A methionine on one helix of the target, an OmpR/PhoB-type domain-containing protein from Chloroflexota, lay where two binding loops of a 114-residue nanobody met. Nothing was measured experimentally: structures and effects on binding alike were computational predictions.

Target sequence: MNINELDLLQSLMQQLGAVIAYSRLKQKAWGDTVVTDAAVHMAIRRLHKKLNCSNRKVRLIRDHRGIGYSLSIP

Starting nanobody: QVQLVETGGGLVQPGGSLRLSCTASGFTPSLKFLTWYRQAPGKQRELVAVILYRFPMTNYTDSVRGRFTISRDNTKNMVYLQMNSLKPEDTAVYYCNVWGADSWGQGTQVTVSS

Structure prediction before any mutation:
């Protein structure tokens, strides 16, 4: 797991259940580096795949289109 | 298959402390959530605390924040819940779990009463 994925996970865990804006996720994981929303989406996709390596397909990380992402633990 | 065994519950006075232990084995070591839940009579099971396997990321439900601490020892397959400043509202059966497990342990009863 790379450092960007860890920083994203930490941001989502700190505010479990809350929607974290794309801009805040970009800043937390890439700092001053300018990245696109696509970079965030790809990093979240890779992270979600690592979290859901069981046979179950429960969505722990949800995309709130146009806003940000949330992490929930059922 | 995941095996979950909770211990450390008991009867304690308000303001007291208990330390719960959970042996969690039989899961693939990967990015997993290790959790404590509790269930009071007549209520649904609720998340209490969560910690990641291999990373020091944690969170807590608001009612226990600052009073309870989740920790783990991956070399011993142990998850712990240190419970301080216990209140009657904390009375419940406490369960540990690993994300993706199909079953629950028997839990450990915590009773906070004067």
């Amino acid at each position: 797991m790379n450092i960007n994925e860890l920083d994203l996970l930490q941001s989502l865990m700190q505010q479990l259940g809350a929607v974290i804006a794309y801009s805040r996720l970009k800043q937390k994981a890439w700092g001053d580096t300018v990245v696109t929303d696509a970079a965030v989406h790809m990093a979240i996709r890779r992270l979600h795949k690592k979290l859901n390596c069981s046979n179950r397909k429960v969505r722990l990380i949800r995309d709130h289109r146009g806003i940000g992402y949330s992490l929930s633990i059922p | 298959q995941v095996q979950l065994v909770e211990t450390g519950g008991g009867l304690v006075q308000p303001g007291g402390s208990l330390r719960l232990s959970c042996t969690a084995s039989g899961f693939t070591p990967s990015l997993k959530f290790l959790t404590w839940y509790r269930q009071a009579p007549g209520k649904q099971r609720e998340l209490v605390a969560v910690i990641l396997y291999r990373f020091p990321m944690t969170n807590y439900t608001d009612s226990v924040r600052g009073r309870f601490t989740i920790s783990r020892d991956n070399t011993k397959n142990m998850v712990y819940l240190q419970m301080n400043s216990l209140k009657p509202e904390d009375t419940a059966v406490y369960y540990c779990n690993v994300w993706g497990a199909d079953s629950w342990g028997q839990g450990t009863q915590v009773t906070v009463s004067s």

Both chains are numbered sequentially, not by an antibody scheme. That methionine, Met13, shared a largely hydrophobic site with the target's Leu9, Leu51, Leu60 and Ile73. Each mutant below altered the nanobody and was compared with the working design, the best one so far.

The first mutant was S30G+F33V+D102Q. Phe33 in CDR1 lay against target Met13, Leu51, Leu60, Leu71 and Ile73, while Ser30 and Asp102 had no lasting contacts. Predicted affinity fell. Val33 reached only Ile73, suggesting that it was too small to span the patch, although the other mutations may have contributed.

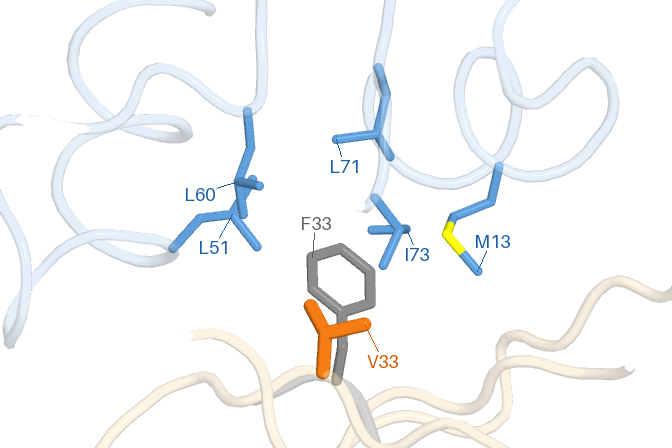
F33V near Met13, Leu51, Leu60, Leu71 and Ile73, with the old side chain gray, the new one orange and target residues blue. These views use one predicted model apiece and draw its polar contacts as dashes; a bond that most other predictions lack is treated as absent in the text.

S30N+F33I+L52N altered the same two CDR1 positions along with Leu52 in CDR2, which touched target Leu9. Computed binding dropped sharply, and the complex could not be modelled reliably. Losing an aromatic ring while placing a polar amide against a leucine plausibly undermined the hydrophobic core.

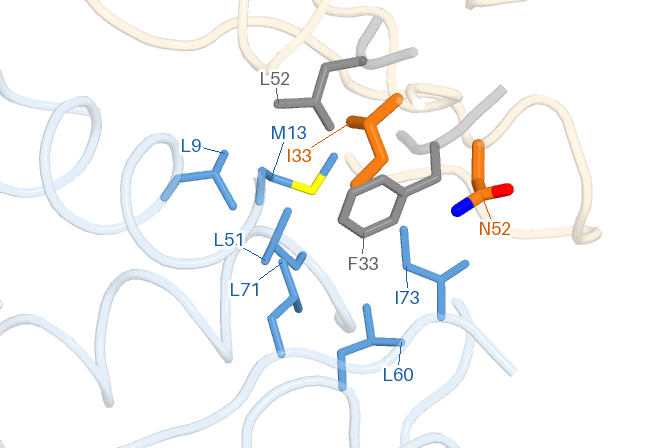
F33I and L52N with target Leu9, Met13, Leu51 and Ile73.

S30N+D102T replaced two residues without steady target contacts. The pair was predicted to be neutral and was not kept. Neither new residue engaged the target, though the nanobody's Met57 lost touch with Met13. S30N was thus an unlikely cause of the preceding drop.

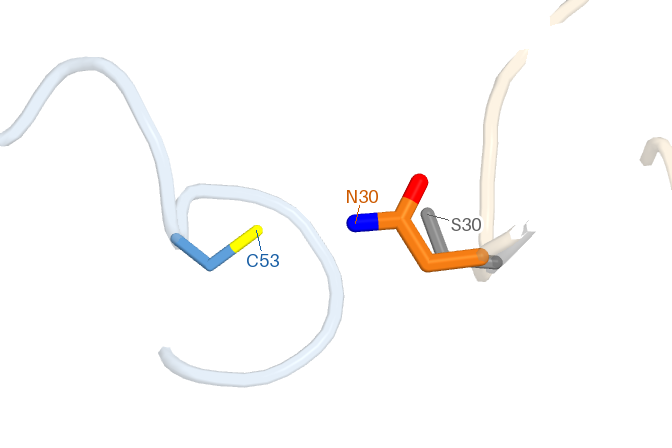
S30N beside target Cys53.

In V50I+F55H, both sites lay in CDR2: Val50 rested on target Ile73, and Phe55 on Met1 and Leu6. This mutant ranked lower. Ile50 added a contact with Met13, but His55 kept only Leu6. Either crowding at position 50 or poorer packing at 55 could have been responsible.

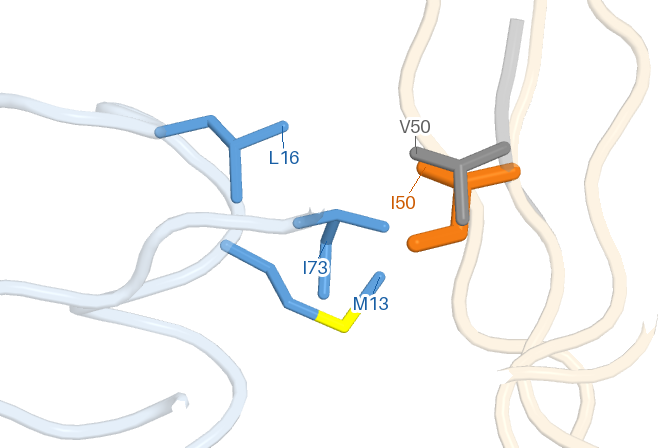
V50I with target Met13, Leu16 and Ile73.

K32I+F55R+M57V replaced Lys32, which had no steady partner, Phe55 on target Met1 and Leu6, and Met57 on Leu9, Gln10 and Met13. Predicted affinity rose, and this became the working design. The nanobody shifted, with Ile32 taking over Met1 and Leu51 from its neighbor Leu31, and framework Leu47 reaching Ile73. Val57 retained Gln10 and Met13. Arg55 still lay along Leu6 but added a salt bridge to Asp7 and a hydrogen bond to Gln10. Arginine's long stem and charged tip appeared to suit this mixed surface, though the gain belonged to the three mutations together.

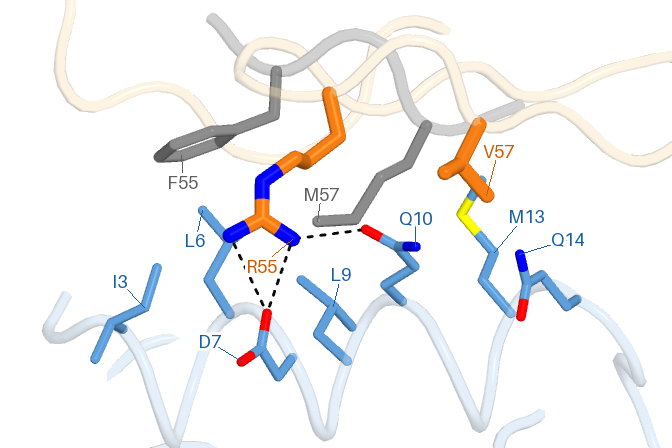
F55R and M57V along target Leu6, Asp7, Gln10 and Met13.

Next came I32K+L52Y+A101D. Ile32 touched target Met1 and Leu51, Leu52 now touched Leu9, Gln10 and Met13, and Ala101 had no regular partner. The mutant was expected to be a much weaker binder, and no dependable binding geometry emerged. Since lysine had been accommodated at position 32 at the start, a bulky tyrosine wedged against the helix was a reasonable suspect.

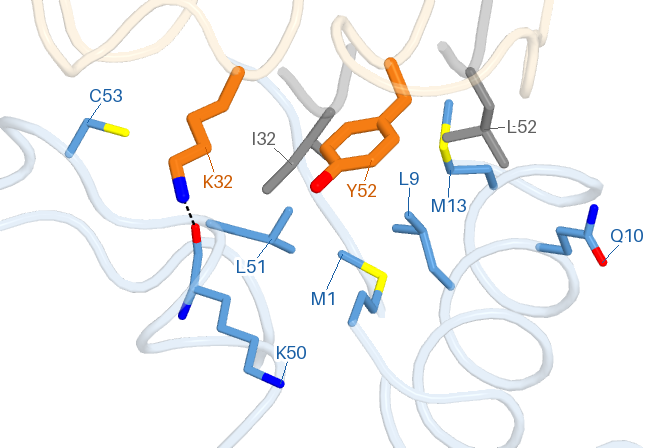
L52Y and I32K with target Met1, Leu9, Gln10, Met13 and Leu51.

P29S+R55F+V57M changed the unengaged Pro29 and restored two starting residues, replacing Arg55 on target Leu6, Asp7 and Gln10, and Val57 on Gln10 and Met13. Computed binding went down. Ser29 only grazed Lys50, and Leu31 reclaimed the contacts of Ile32. Phe55 and Met57 covered more hydrophobic residues, but this apparently did not repay the lost salt bridge and hydrogen bond.

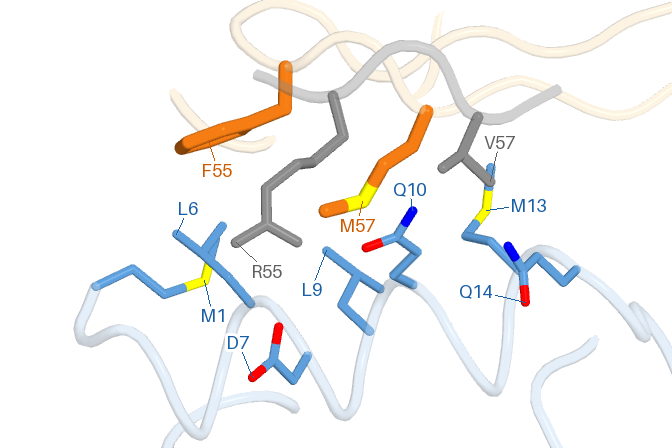
R55F and V57M with target Met1, Leu6, Asp7, Gln10 and Met13.

V50G removed the side chain lying between target Met13 and Ile73. It was predicted to be strongly deleterious, leaving the nanobody without a well-defined position on the target. Glycine probably opened a cavity and may also have loosened the strand.

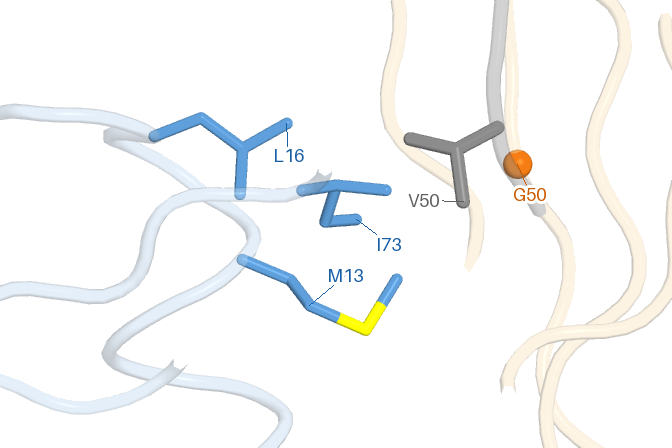
V50G near target Met13, Leu16 and Ile73.

V57N+A101G exchanged Val57, on target Gln10 and Met13, and the unengaged Ala101 of CDR3. The pair ranked lower. Asn57 held Gln10 but not Met13, and Gly101 merely brushed Arg56. A polar amide was presumably a poorer partner for methionine than valine had been.

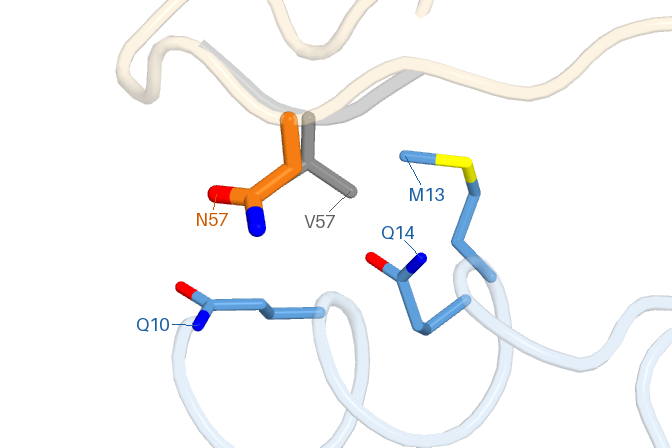
V57N beside target Gln10, Met13 and Gln14.

P29K+W99H replaced Pro29, still without a steady contact, and Trp99 in CDR3, which lay against target Leu51, Val58 and Leu60 and hydrogen-bonded to the Leu51 backbone. Computed binding went up, and both mutations were carried forward. His99 kept only the Leu51 interactions, while Lys29 rested on Cys53 and hydrogen-bonded to its backbone, and the nanobody's Asp102 reached Asn55. The new hold on this target loop may have outweighed the smaller ring, but neither mutation was tested alone.

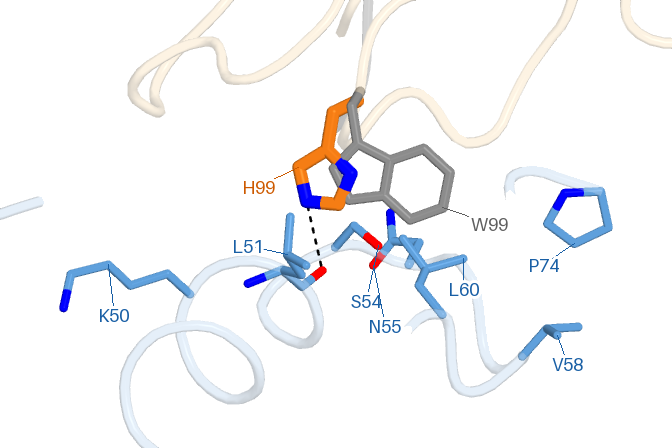
W99H with target Leu51, Val58 and Leu60.

L52I+N97L altered Leu52, against target Leu9, Gln10 and Met13, and Asn97, which had no stable contact. Predicted affinity declined. Ile52 kept the same partners and Leu97 found none; elsewhere, Phe33 gained Met13 and Asp102 lost Asn55. These contacts offered no clear explanation.

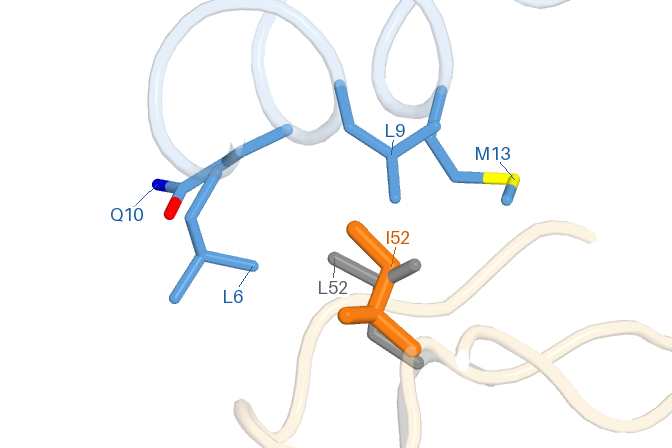
L52I with target Leu6, Leu9, Gln10 and Met13.

R55G deleted the side chain that met target Leu6, Asp7 and Gln10. The mutant ranked far lower. Gly55 made no lasting contact, and small rearrangements around Phe33 and Val57 did not compensate. This single mutation showed how much the prediction relied on Arg55, though it did not separate charge from packing or loop flexibility.

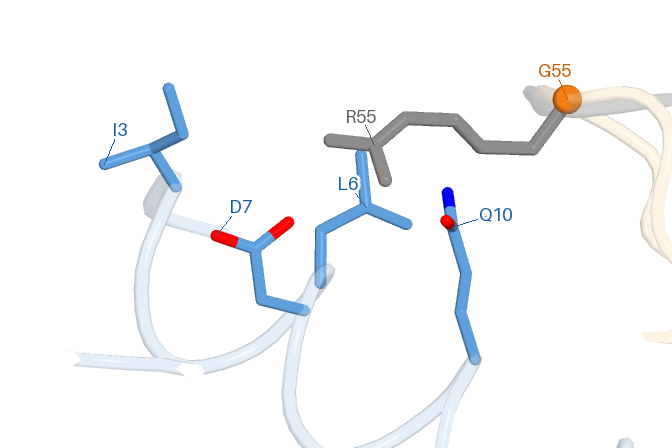
R55G facing target Ile3, Leu6, Asp7 and Gln10.

G100Y enlarged a CDR3 residue that only skimmed target Ser54 and Asn55. It was predicted to be beneficial and joined the working design. Tyr100 hydrogen-bonded to Ser54 through its own backbone, and Phe33 settled against Met13. Because the ring made no evident contact, the gain may have come from restraining a flexible loop.

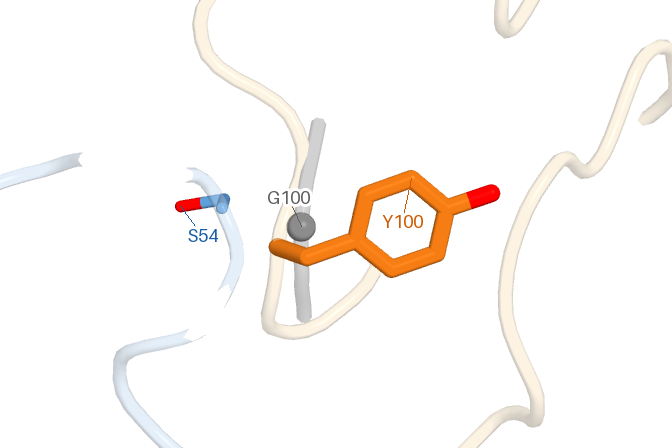
G100Y beside target Ser54.

F33P+V57I changed Phe33, on target Met13, Leu51, Leu60 and Ile73, and Val57, on Gln10 and Met13. Predicted affinity fell steeply. Ile57 preserved both contacts, but Pro33 kept only Leu51 and Ile73, and nearby Lys29 and Ile32 lost packing. Proline probably both underfilled the patch and distorted CDR1.

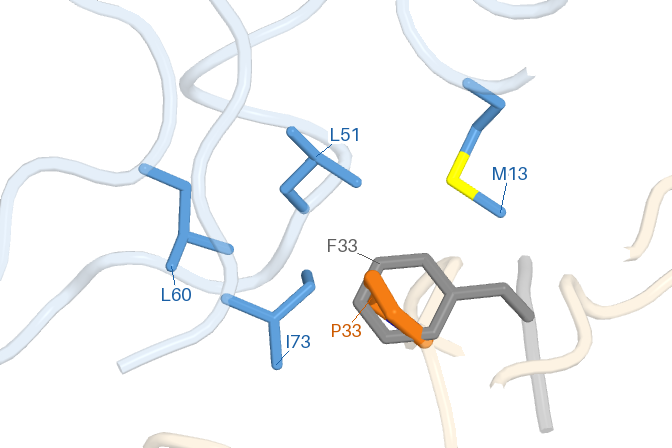
F33P with target Met13, Leu51, Leu60 and Ile73.

K29R+N59K+Y100F changed three hydrogen-bonding residues: Lys29 bonded to the backbone of target Cys53, Asn59 to that of Met13 and Gln14 while touching Leu16, and Tyr100 to Ser54. The result was expected to be a far weaker binder. Phe100 kept its bond, but Arg29 switched to the backbone of target Asn52, and Lys59 lost the Met13 bond despite broader packing. Altered hydrogen-bond geometry at positions 29 and 59 was a likely cause.

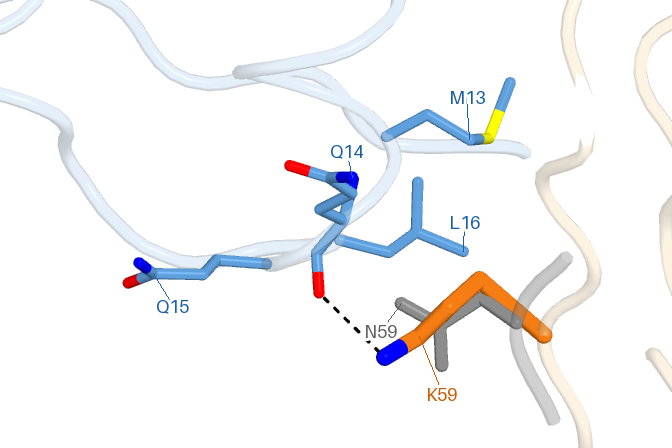
N59K along target Met13, Gln14, Gln15 and Leu16.

D102L replaced an aspartate in faint contact with target Ser54 and Asn55. Computed binding was essentially unchanged, so Asp102 stayed. Leu102 lay against Asn55, but a hydrophobic contact on this polar edge seemed to be worth little.

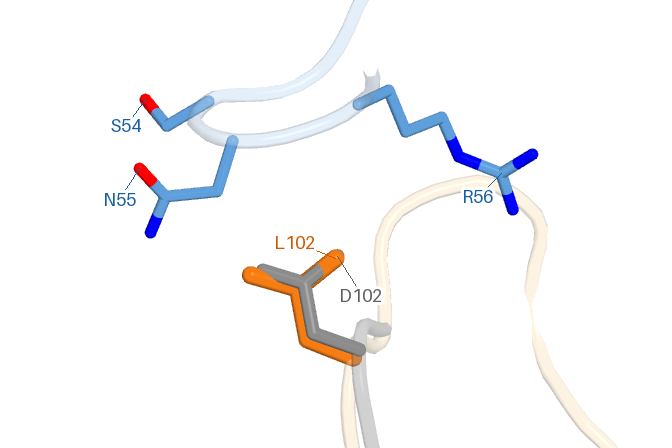
D102L near target Ser54, Asn55 and Arg56.

V50R+R55G replaced Val50, on target Met13 and Ile73, and Arg55, on Leu6, Asp7 and Gln10. The combination was predicted to be severely deleterious and gave no trustworthy complex. R55G had been very costly alone, so any further penalty for putting a large charged residue at the hydrophobic position 50 remained uncertain.

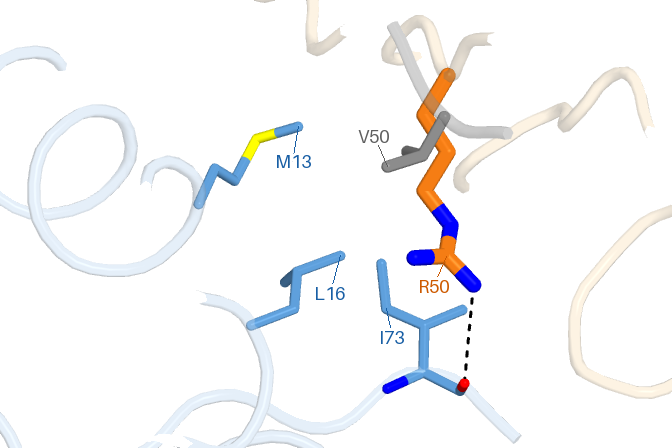
V50R with target Met13, Leu16 and Ile73.

The best design therefore carried P29K+K32I+F55R+M57V+W99H+G100Y. It ranked far above the starting nanobody, and its interface was modelled with confidence.

Final nanobody: QVQLVETGGGLVQPGGSLRLSCTASGFTKSLIFLTWYRQAPGKQRELVAVILYRRPVTNYTDSVRGRFTISRDNTKNMVYLQMNSLKPEDTAVYYCNVHYADSWGQGTQVTVSS

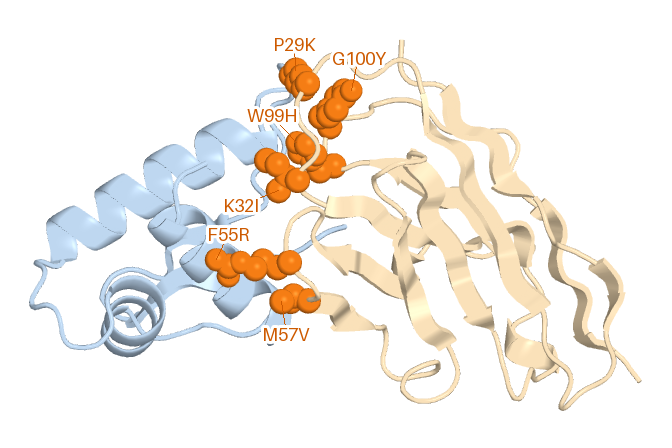
The final complex, with the target pale blue, the nanobody pale orange and side chains that differ from the start as orange spheres.

For this target, the predictions favored a closely fitted hydrophobic center. The nanobody supplied an aromatic Phe33 across Met13, Leu51, Leu60 and Ile73, a compact Val50 between Met13 and Ile73, Leu52 and Val57 against the helix bearing Gln10 and Met13, and Ile32 on Met1 and Leu51. Around that center, they favored well-placed polar interactions: Arg55 with target Asp7 and Gln10, Asn59 with the Met13 and Gln14 backbone, Lys29 with the Cys53 backbone, and the backbone of Tyr100 with Ser54. Framework Tyr37 and Leu47 held target Pro74 and Ile73, and histidine sufficed at position 99 alongside Lys29, while positions 30 and 102 appeared tolerant. The clearest change to avoid was glycine at nanobody position 50 or 55. Designs with smaller residues at 33, replacements for Leu52 or a polar residue at 57 also ranked lower, although those changes were always tested with others.